# Editing an antibody Fv against a ribonuclease P protein

The target is the ribonuclease P protein component from Candidatus Paracaedibacteraceae: MLRRLTKRKEFIKVAQDGVYCPAATLIVQLLIPCSIEETTGIGFTASRRVGNAVRRNRAKRRLREIVRLILPELAIPNCDIVIIAKAATVDAPFENLKRDFAYALRKCMKEATK

The starting antibody Fv is: VH: QVQLVQSGAEVKKPGSSVKVSCKASGGNISYLTISWVRQAPGQGLEWMGWIIRLLEMKNYAQKFQGRVIITADESSNTAYMELNSLKSEDTAVYYCAKAPGYKDGASGRGFGGAFDIWGQGTMVTVSS VL: DIVLTQTPLSLPVSLGDQASISCRSSQSLLQSNGNTNLHWYLQKPGQSPKLLIYKVSNRFSGVPDRFSGSGSGTDFTLKISRVEAEDLGVYFCSQWLSSNTGTFGAGTKLELK

Backbone model:
Amino acid sequence: MLRRLTKRKEFIKVAQDGVYCPAATLIVQLLIPCSIEETTGIGFTASRRVGNAVRRNRAKRRLREIVRLILPELAIPNCDIVIIAKAATVDAPFENLKRDFAYALRKCMKEATK
Amino acid sequence: QVQLVQSGAEVKKPGSSVKVSCKASGGNISYLTISWVRQAPGQGLEWMGWIIRLLEMKNYAQKFQGRVIITADESSNTAYMELNSLKSEDTAVYYCAKAPGYKDGASGRGFGGAFDIWGQGTMVTVSS
Amino acid sequence: DIVLTQTPLSLPVSLGDQASISCRSSQSLLQSNGNTNLHWYLQKPGQSPKLLIYKVSNRFSGVPDRFSGSGSGTDFTLKISRVEAEDLGVYFCSQWLSSNTGTFGAGTKLELK
């Protein structure tokens, strides 16, 4: 069961203590071990650089769909994951979002497990 | 619910190669962690290697490094294990197996050697 | 290169008996994070192995509570409180101290007297 990050302190901890891996249409931050318990946490952020509230909500919705499709089947260490939207997240082809998530996650995992 | 179906039995001569397939259904092969494990007649189990296609990650057991190639093809939803320079001691049943994911009830503790779904096995016989 | 030694190699039982199977590791399986990747499988004749217990003591989904695992360090035990006919077969322990490679025990055959 995946946990949702909702509190500011959870996002700050991942940003401060985790690894950071940008891609063209999104950014992944990853913290191993997860901050609270043996349950992977997932969070989504979109700043004003993404656009207005409608565009930020669209970006987050698209990122949630990618995670819903990919993450439940993975067998990776329990971790906290934050996916940061970029302006490109709003309108990029969905396949590009999936490719970029896979790339950024791979880079984060390699860095976090050195 | 994921199922893994393997290709049929093979008889090979020493020095040749074999490529065993493992087709997934009920899941996407690219998202699974697929391991290959073999069992010689009357013997125990021996891990050979694993792949996570989505993350472009793979690893091979030292014993098989240089002889084994593990791949996965997204379009056919199939993983493959190729073993080269076959010897008689390579006669075994070859299994593909997946690690449990977050949805399978086990914690996502990464690739730790637990395998919840196994293929039916492929007998490979190497004889002259 | 970690050797898992299972005892006994053959365990004759009557239905309803308690059964106990030992797995001993050539070195400690305790990791620095407190985890121990020691797992148990059952392989019935003509079938693939099935996961029973993961990480020493956790029953996998659908495994009856008559199965329990225990142990630490180098010594581990699988117990079956009341053996049923469906429990017959070969039991394997496995370990993954590091992410690079794992090993299996040679197996314990649980069979009727």

Numbering is sequential along each chain. Binder residues are marked VH or VL, and unmarked residues are the target's.

The site centers on the Pro72–Asn78 loop and neighboring helices. CDR-H3 runs along that loop, CDR-H1 meets Ile70 and Glu73, and CDR-H2 reaches Leu74 and the helix bearing Ala102, Leu105 and Arg106. All structures and outcomes here are computed, and none has been tested experimentally. Each step is compared with the baseline, the best design so far.

## Step 1: VH Y102N and G110S

Problem: What's the likely effect of VH Y102N with G110S?

Solution: Likely no real change, so the baseline stays. In CDR-H3, VH Tyr102 packs against Leu2, Thr40, Leu71, Pro72 and Ile76. Asparagine keeps only Leu2 among these, but retains backbone hydrogen bonds to Pro72 and Leu74 and adds one to Met1. VH Ser110 trades a backbone bond to Ile76 for contact with Ala75 and Ile76, while VH Lys98 gains a salt bridge to Glu73. The aromatic ring appears dispensable.

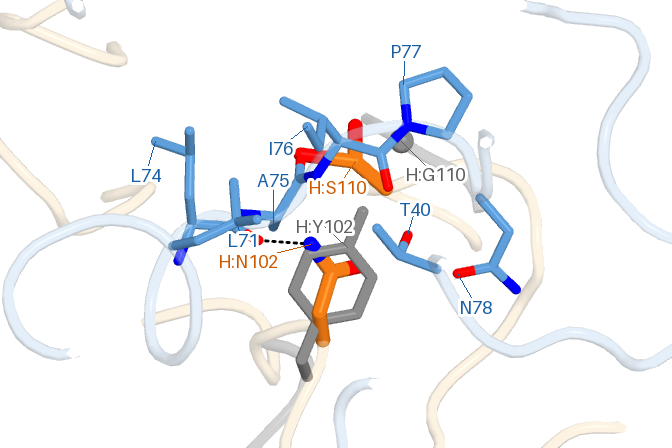
VH Y102N and G110S near Thr40, Leu71 and Ile76, with old side chains gray, new ones orange and target residues blue. Only one of the repeated predictions is pictured each time, with dashes for its possible hydrogen bonds; the description keeps to bonds found in a majority of the models.

## Step 2: VH L32E and E56V

Problem: Should VH L32E with E56V be expected to bind worse than the baseline?

Solution: Yes, far worse, with no reliable binding pose predicted. In the baseline, VH Leu32 in CDR-H1 rests against Glu73, and VH Glu56 in CDR-H2 against Arg106. The edits plausibly put one acid beside another and remove a charge that complements the arginine.

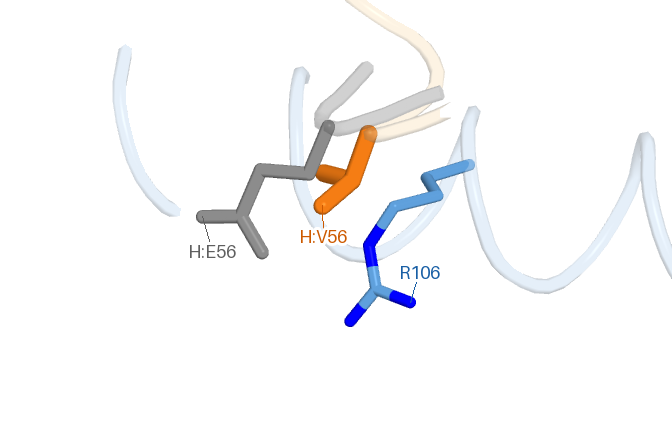
VH E56V beside Arg106, overlaid on the baseline pose.

## Step 3: VH L55Q and R109Y

Problem: Which way does predicted affinity move with VH L55Q and R109Y?

Solution: Sharply downward, and the complex cannot be modelled with confidence. VH Leu55 packs against Leu105 and Arg106, a nonpolar contact that glutamine probably suits less well. Tyrosine cannot replace the salt bridge from VH Arg109 to Glu38. Either edit could be responsible.

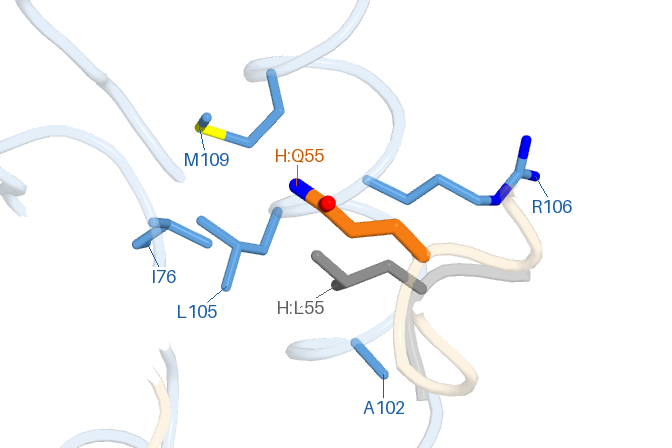
VH L55Q near Leu105 and Arg106, overlaid on the baseline pose.

## Step 4: VH Y31K, R109Y and G110I

Problem: What's the likely effect of VH Y31K, R109Y and G110I?

Solution: Likely a large loss in binding, with no dependable pose. The edits replace the ring resting on Ile70 and Glu73, the charge paired with Glu38, and the flexible glycine whose backbone bonds to Ile76. R109Y is shared with step 3, which casts suspicion on it without isolating it.

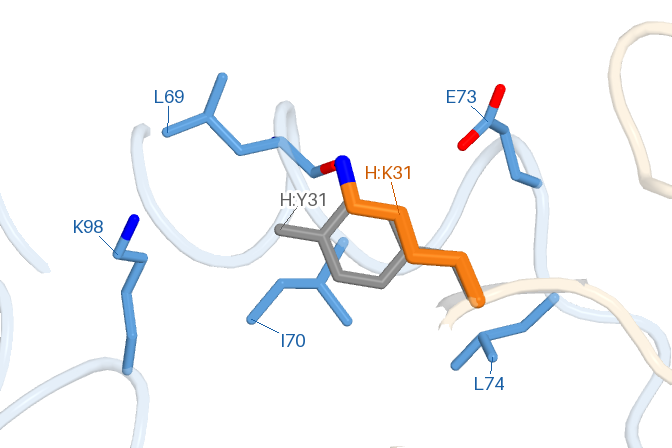
VH Y31K near Leu69, Ile70 and Glu73.

## Step 5: VH Y102P, VH S107G and VL L38F

Problem: Is the variant with VH Y102P, VH S107G and VL L38F predicted to bind worse?

Solution: No, it should bind better, and it becomes the baseline. VH Pro102 gives up tyrosine's hydrogen bonds but packs against Leu2 and Pro72 and forms a backbone bond to Met1. VH Tyr31 gains Leu69, and VH Lys98 pairs with Glu73. VH Gly107 loses serine's faint touch on Asn78, and VL residue 38 has no lasting contact before or after. Proline may stiffen CDR-H3 in a useful shape, though the credit is shared.

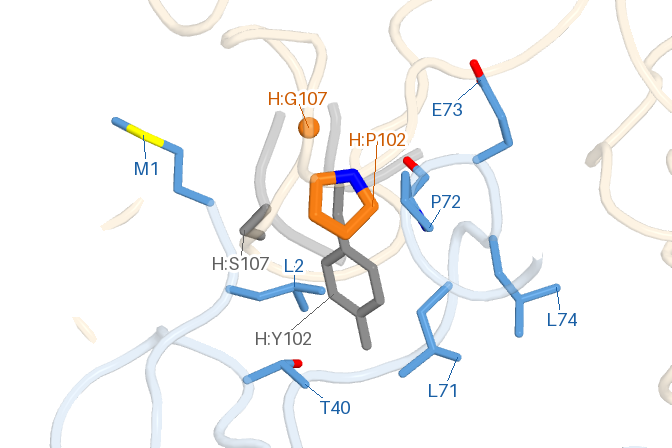
VH Y102P and S107G, with Met1, Leu2 and Pro72.

## Step 6: VH L55F and D104G

Problem: Which way does predicted affinity move with VH L55F and D104G?

Solution: Downward, so neither edit is kept. VH Phe55 adds Leu74 and Ile76 to leucine's contacts, but VH Glu56 loses Arg106. VH Gly104 removes an acid near Glu73, yet VH Asp116 now approaches that residue. The larger ring may displace its neighbor, or glycine may loosen CDR-H3.

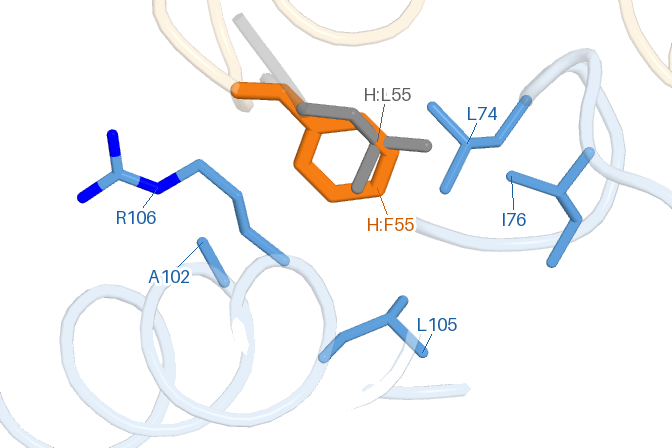
VH L55F among Leu74, Ile76, Leu105 and Arg106.

## Step 7: VH P102W and VL N35H

Problem: What's the likely effect of VH P102W with VL N35H?

Solution: Likely a loss in binding, so the baseline stands. VH Trp102 adds packing against Leu71, and its backbone bonds to Pro72 instead of Met1. In CDR-L1, VL His35 reaches Glu38, where asparagine had no regular contact. These additions do not explain the loss, although proline's rigidity may be missed.

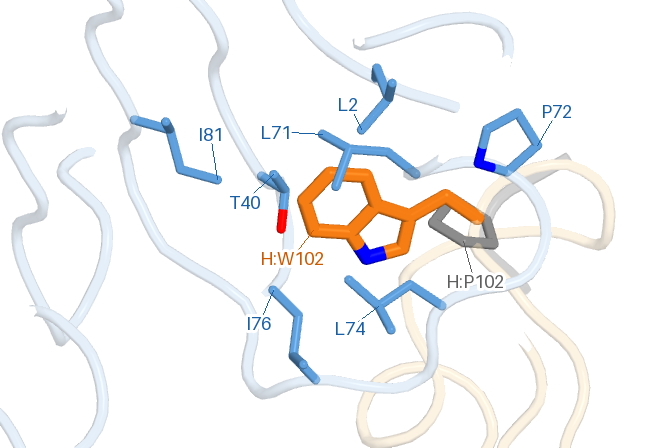
VH P102W near Leu2, Leu71 and Pro72.

## Step 8: VH I52L and D104H

Problem: Should we expect VH I52L with D104H to weaken binding?

Solution: No, the pair should bind better, and both edits join the baseline. In CDR-H2, VH Ile52 only grazes Leu74 and Ala75, whereas leucine settles against Leu74. VH His104 replaces an acid near Glu73 with a hydrogen bond to it. Both changes plausibly help, even though VH Asp116 moves close to Glu73.

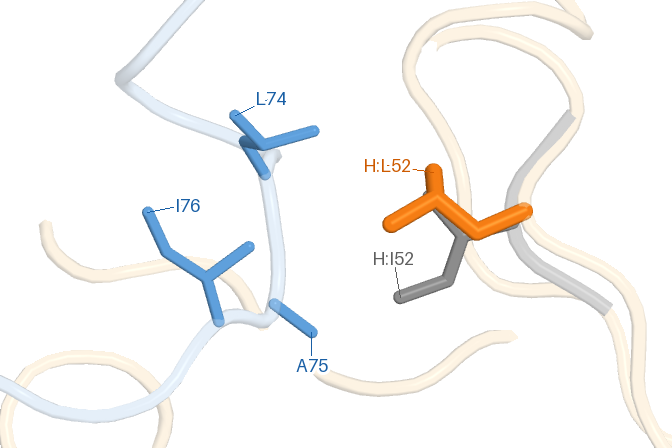
VH I52L beside Leu74, Ala75 and Ile76.

## Step 9: VH L55Q and P102L

Problem: Which way does predicted affinity move with VH L55Q and P102L?

Solution: Far downward, without a trustworthy pose. Glutamine again replaces the leucine against Leu105 and Arg106. Leucine at VH 102 removes the constrained ring now packed against Leu2, Leu71 and Pro72. The parallel with step 3 points toward L55Q, but it is never tried alone.

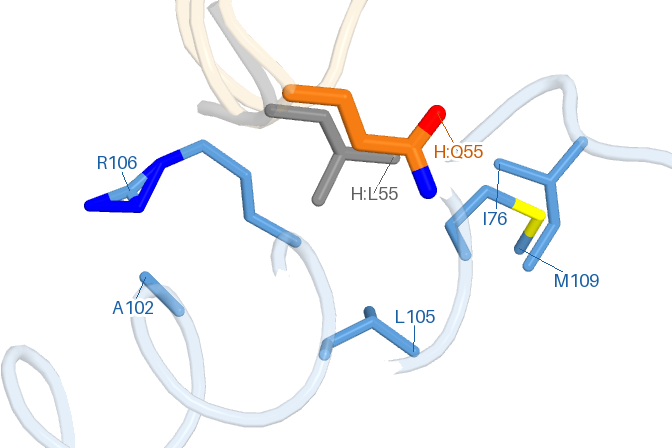
VH L55Q near Ala102, Leu105 and Arg106, overlaid on the baseline pose.

## Step 10: VH G101V and K103P

Problem: What's the likely effect of VH G101V with K103P?

Solution: Likely a large loss, and no convincing pose emerges. VH Gly101 skims Pro72, Glu73 and Leu74, where valine may not fit. VH Lys103 forms a backbone bond to Pro72 and a salt bridge to Glu73. Proline has neither a charge nor a backbone NH, and may distort this stretch.

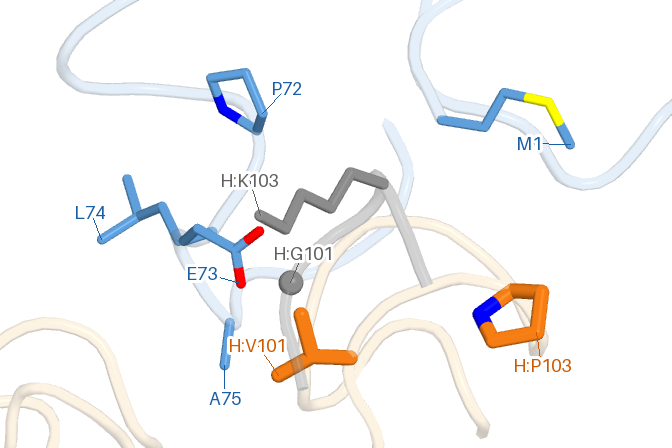
VH G101V and K103P beside Pro72, Glu73 and Leu74.

## Step 11: VH F111I and A114L

Problem: Is VH F111I with A114L predicted to bind worse than the baseline?

Solution: No, it should bind far better, and both edits carry forward. VH Phe111 packs against Ala75, Ile76 and Pro77, which isoleucine only brushes. VH residue 114 has no persistent contact either way. The gains lie elsewhere: VH Pro102 adds a backbone bond to Leu2 and packing against Leu74, and VL Lys55 forms a salt bridge to Glu38. The edits may let CDR-H3 seat differently.

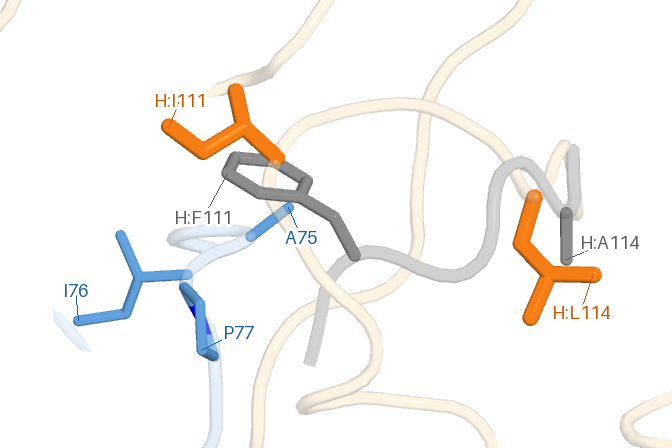
VH F111I and A114L with Ala75, Ile76 and Pro77, the earlier binder overlaid on the variant's pose.

## Step 12: VH L32V, L55D and I111F

Problem: Which way does predicted affinity move with VH L32V, L55D and I111F?

Solution: Steeply downward, leaving no credible pose. Valine shortens the side chain against Glu73, and phenylalanine restores bulk beside Ala75–Pro77. Aspartate puts a charge against Leu105, probably a poor exchange for leucine despite nearby Arg106. Their effects cannot be separated.

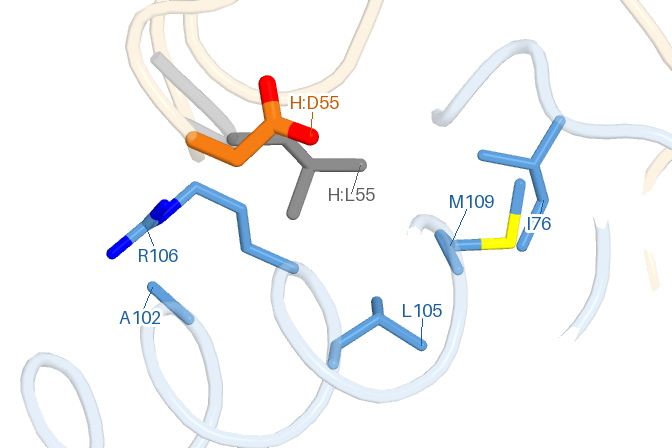
VH L55D near Leu105 and Arg106, overlaid on the baseline pose.

## Step 13: VH L32F and G107R

Problem: What's the likely effect of VH L32F with G107R?

Solution: Likely a large loss. VH Phe32 keeps the contact with Glu73, while VH Arg107 brushes Glu38 instead of Asn78 without forming a salt bridge. VH Gly108 loses its backbone bond to Asn78, and VH Pro102 loses its Leu2 bond and Leu74 packing. The added bulk seems to unseat CDR-H3.

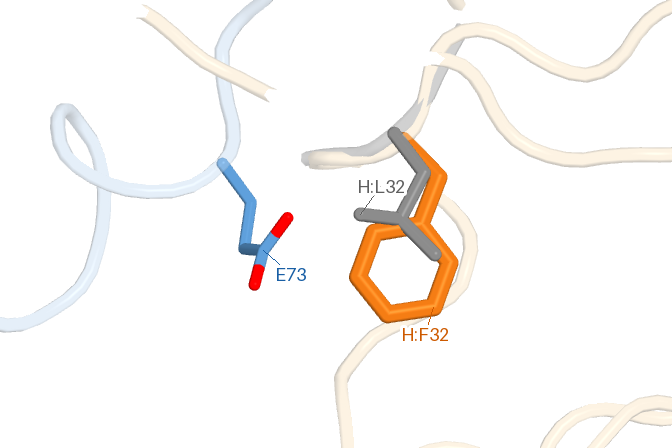
VH L32F beside Glu73.

## Step 14: VH Y31W and G110V

Problem: Should VH Y31W with G110V be expected to bind worse?

Solution: Yes, much worse is the prediction. VH Trp31 preserves packing against Leu69 and Ile70, but VH Val110 loses glycine's light touch on Ala75–Pro77. Although VH Ile111 now packs against Pro77, VH His104 loses its bond to Glu73, and VH Pro102 again loses its Leu2 bond and Leu74 packing. A branched side chain at VH 110 may strain the loop.

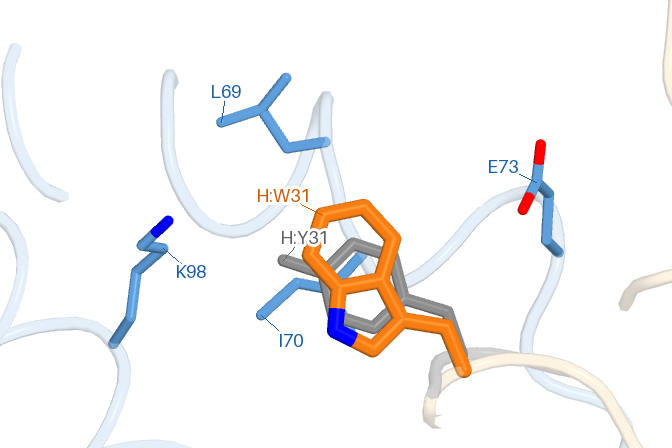
VH Y31W near Leu69, Ile70 and Glu73.

## Step 15: VH Y31V, T33V and G108H

Problem: Which way does predicted affinity move with VH Y31V, T33V and G108H?

Solution: Strongly downward. VH Val31 keeps Ile70 but loses Leu69, while VH Val33 presses on Ala75, which threonine only grazes. VH His108 also meets Ala75, giving up glycine's backbone bond to Asn78. VH Pro102 loses its Leu2 bond and its packing against Leu71 and Leu74, suggesting that the new contacts come at the cost of the loop's fit.

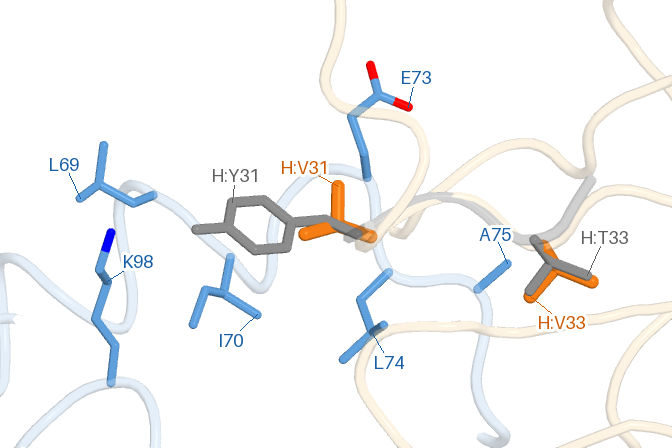
VH Y31V and T33V near Leu69, Ile70 and Ala75.

## What this target wants from a binder

The best design comes from step 11 and is predicted to bind far better than the start, with a confidently modelled interface. It carries VH I52L, Y102P, D104H, S107G, F111I and A114L, plus VL L38F.

Its sequence is: VH: QVQLVQSGAEVKKPGSSVKVSCKASGGNISYLTISWVRQAPGQGLEWMGWILRLLEMKNYAQKFQGRVIITADESSNTAYMELNSLKSEDTAVYYCAKAPGPKHGAGGRGIGGLFDIWGQGTMVTVSS VL: DIVLTQTPLSLPVSLGDQASISCRSSQSLLQSNGNTNFHWYLQKPGQSPKLLIYKVSNRFSGVPDRFSGSGSGTDFTLKISRVEAEDLGVYFCSQWLSSNTGTFGAGTKLELK

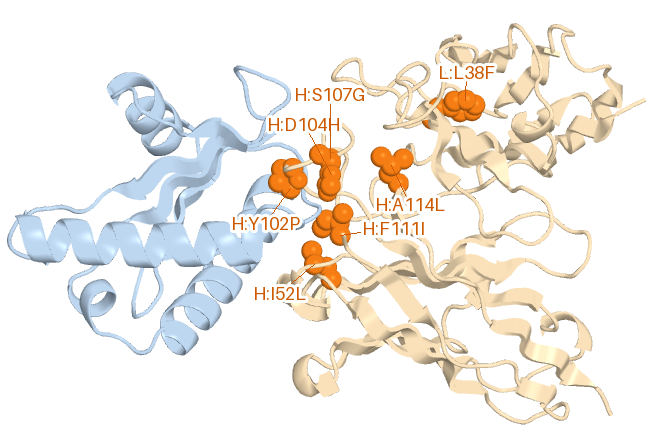
The final complex, with the target pale blue, the binder pale orange and side chains that differ from the start as orange spheres.

The predictions favor a closely seated CDR-H3, with compact VH Pro102 against Leu2, Thr40, Leu71, Pro72 and Leu74, and backbone bonds to Met1, Leu2, Pro72 and Asn78. Around it, they favor VH Tyr31 on Leu69 and Ile70, VH Leu32 on Glu73, and leucines at VH 52, 54 and 55 covering Leu74, Ala102 and Leu105. Aliphatic VH Ile111 and Leu114 seem to help indirectly.

The target's charges call for complementary partners: VH Lys98 and His104 for Glu73, VH Arg109 and VL Lys55 for Glu38, and VH Glu56 for Arg106.

The predictions disfavor polar or aromatic replacements for VH Leu55, an acid at VH 32, proline at VH 103, and bulky replacements for the glycines at VH 101, 107, 108 and 110. Because every step combines edits, these preferences remain inferences.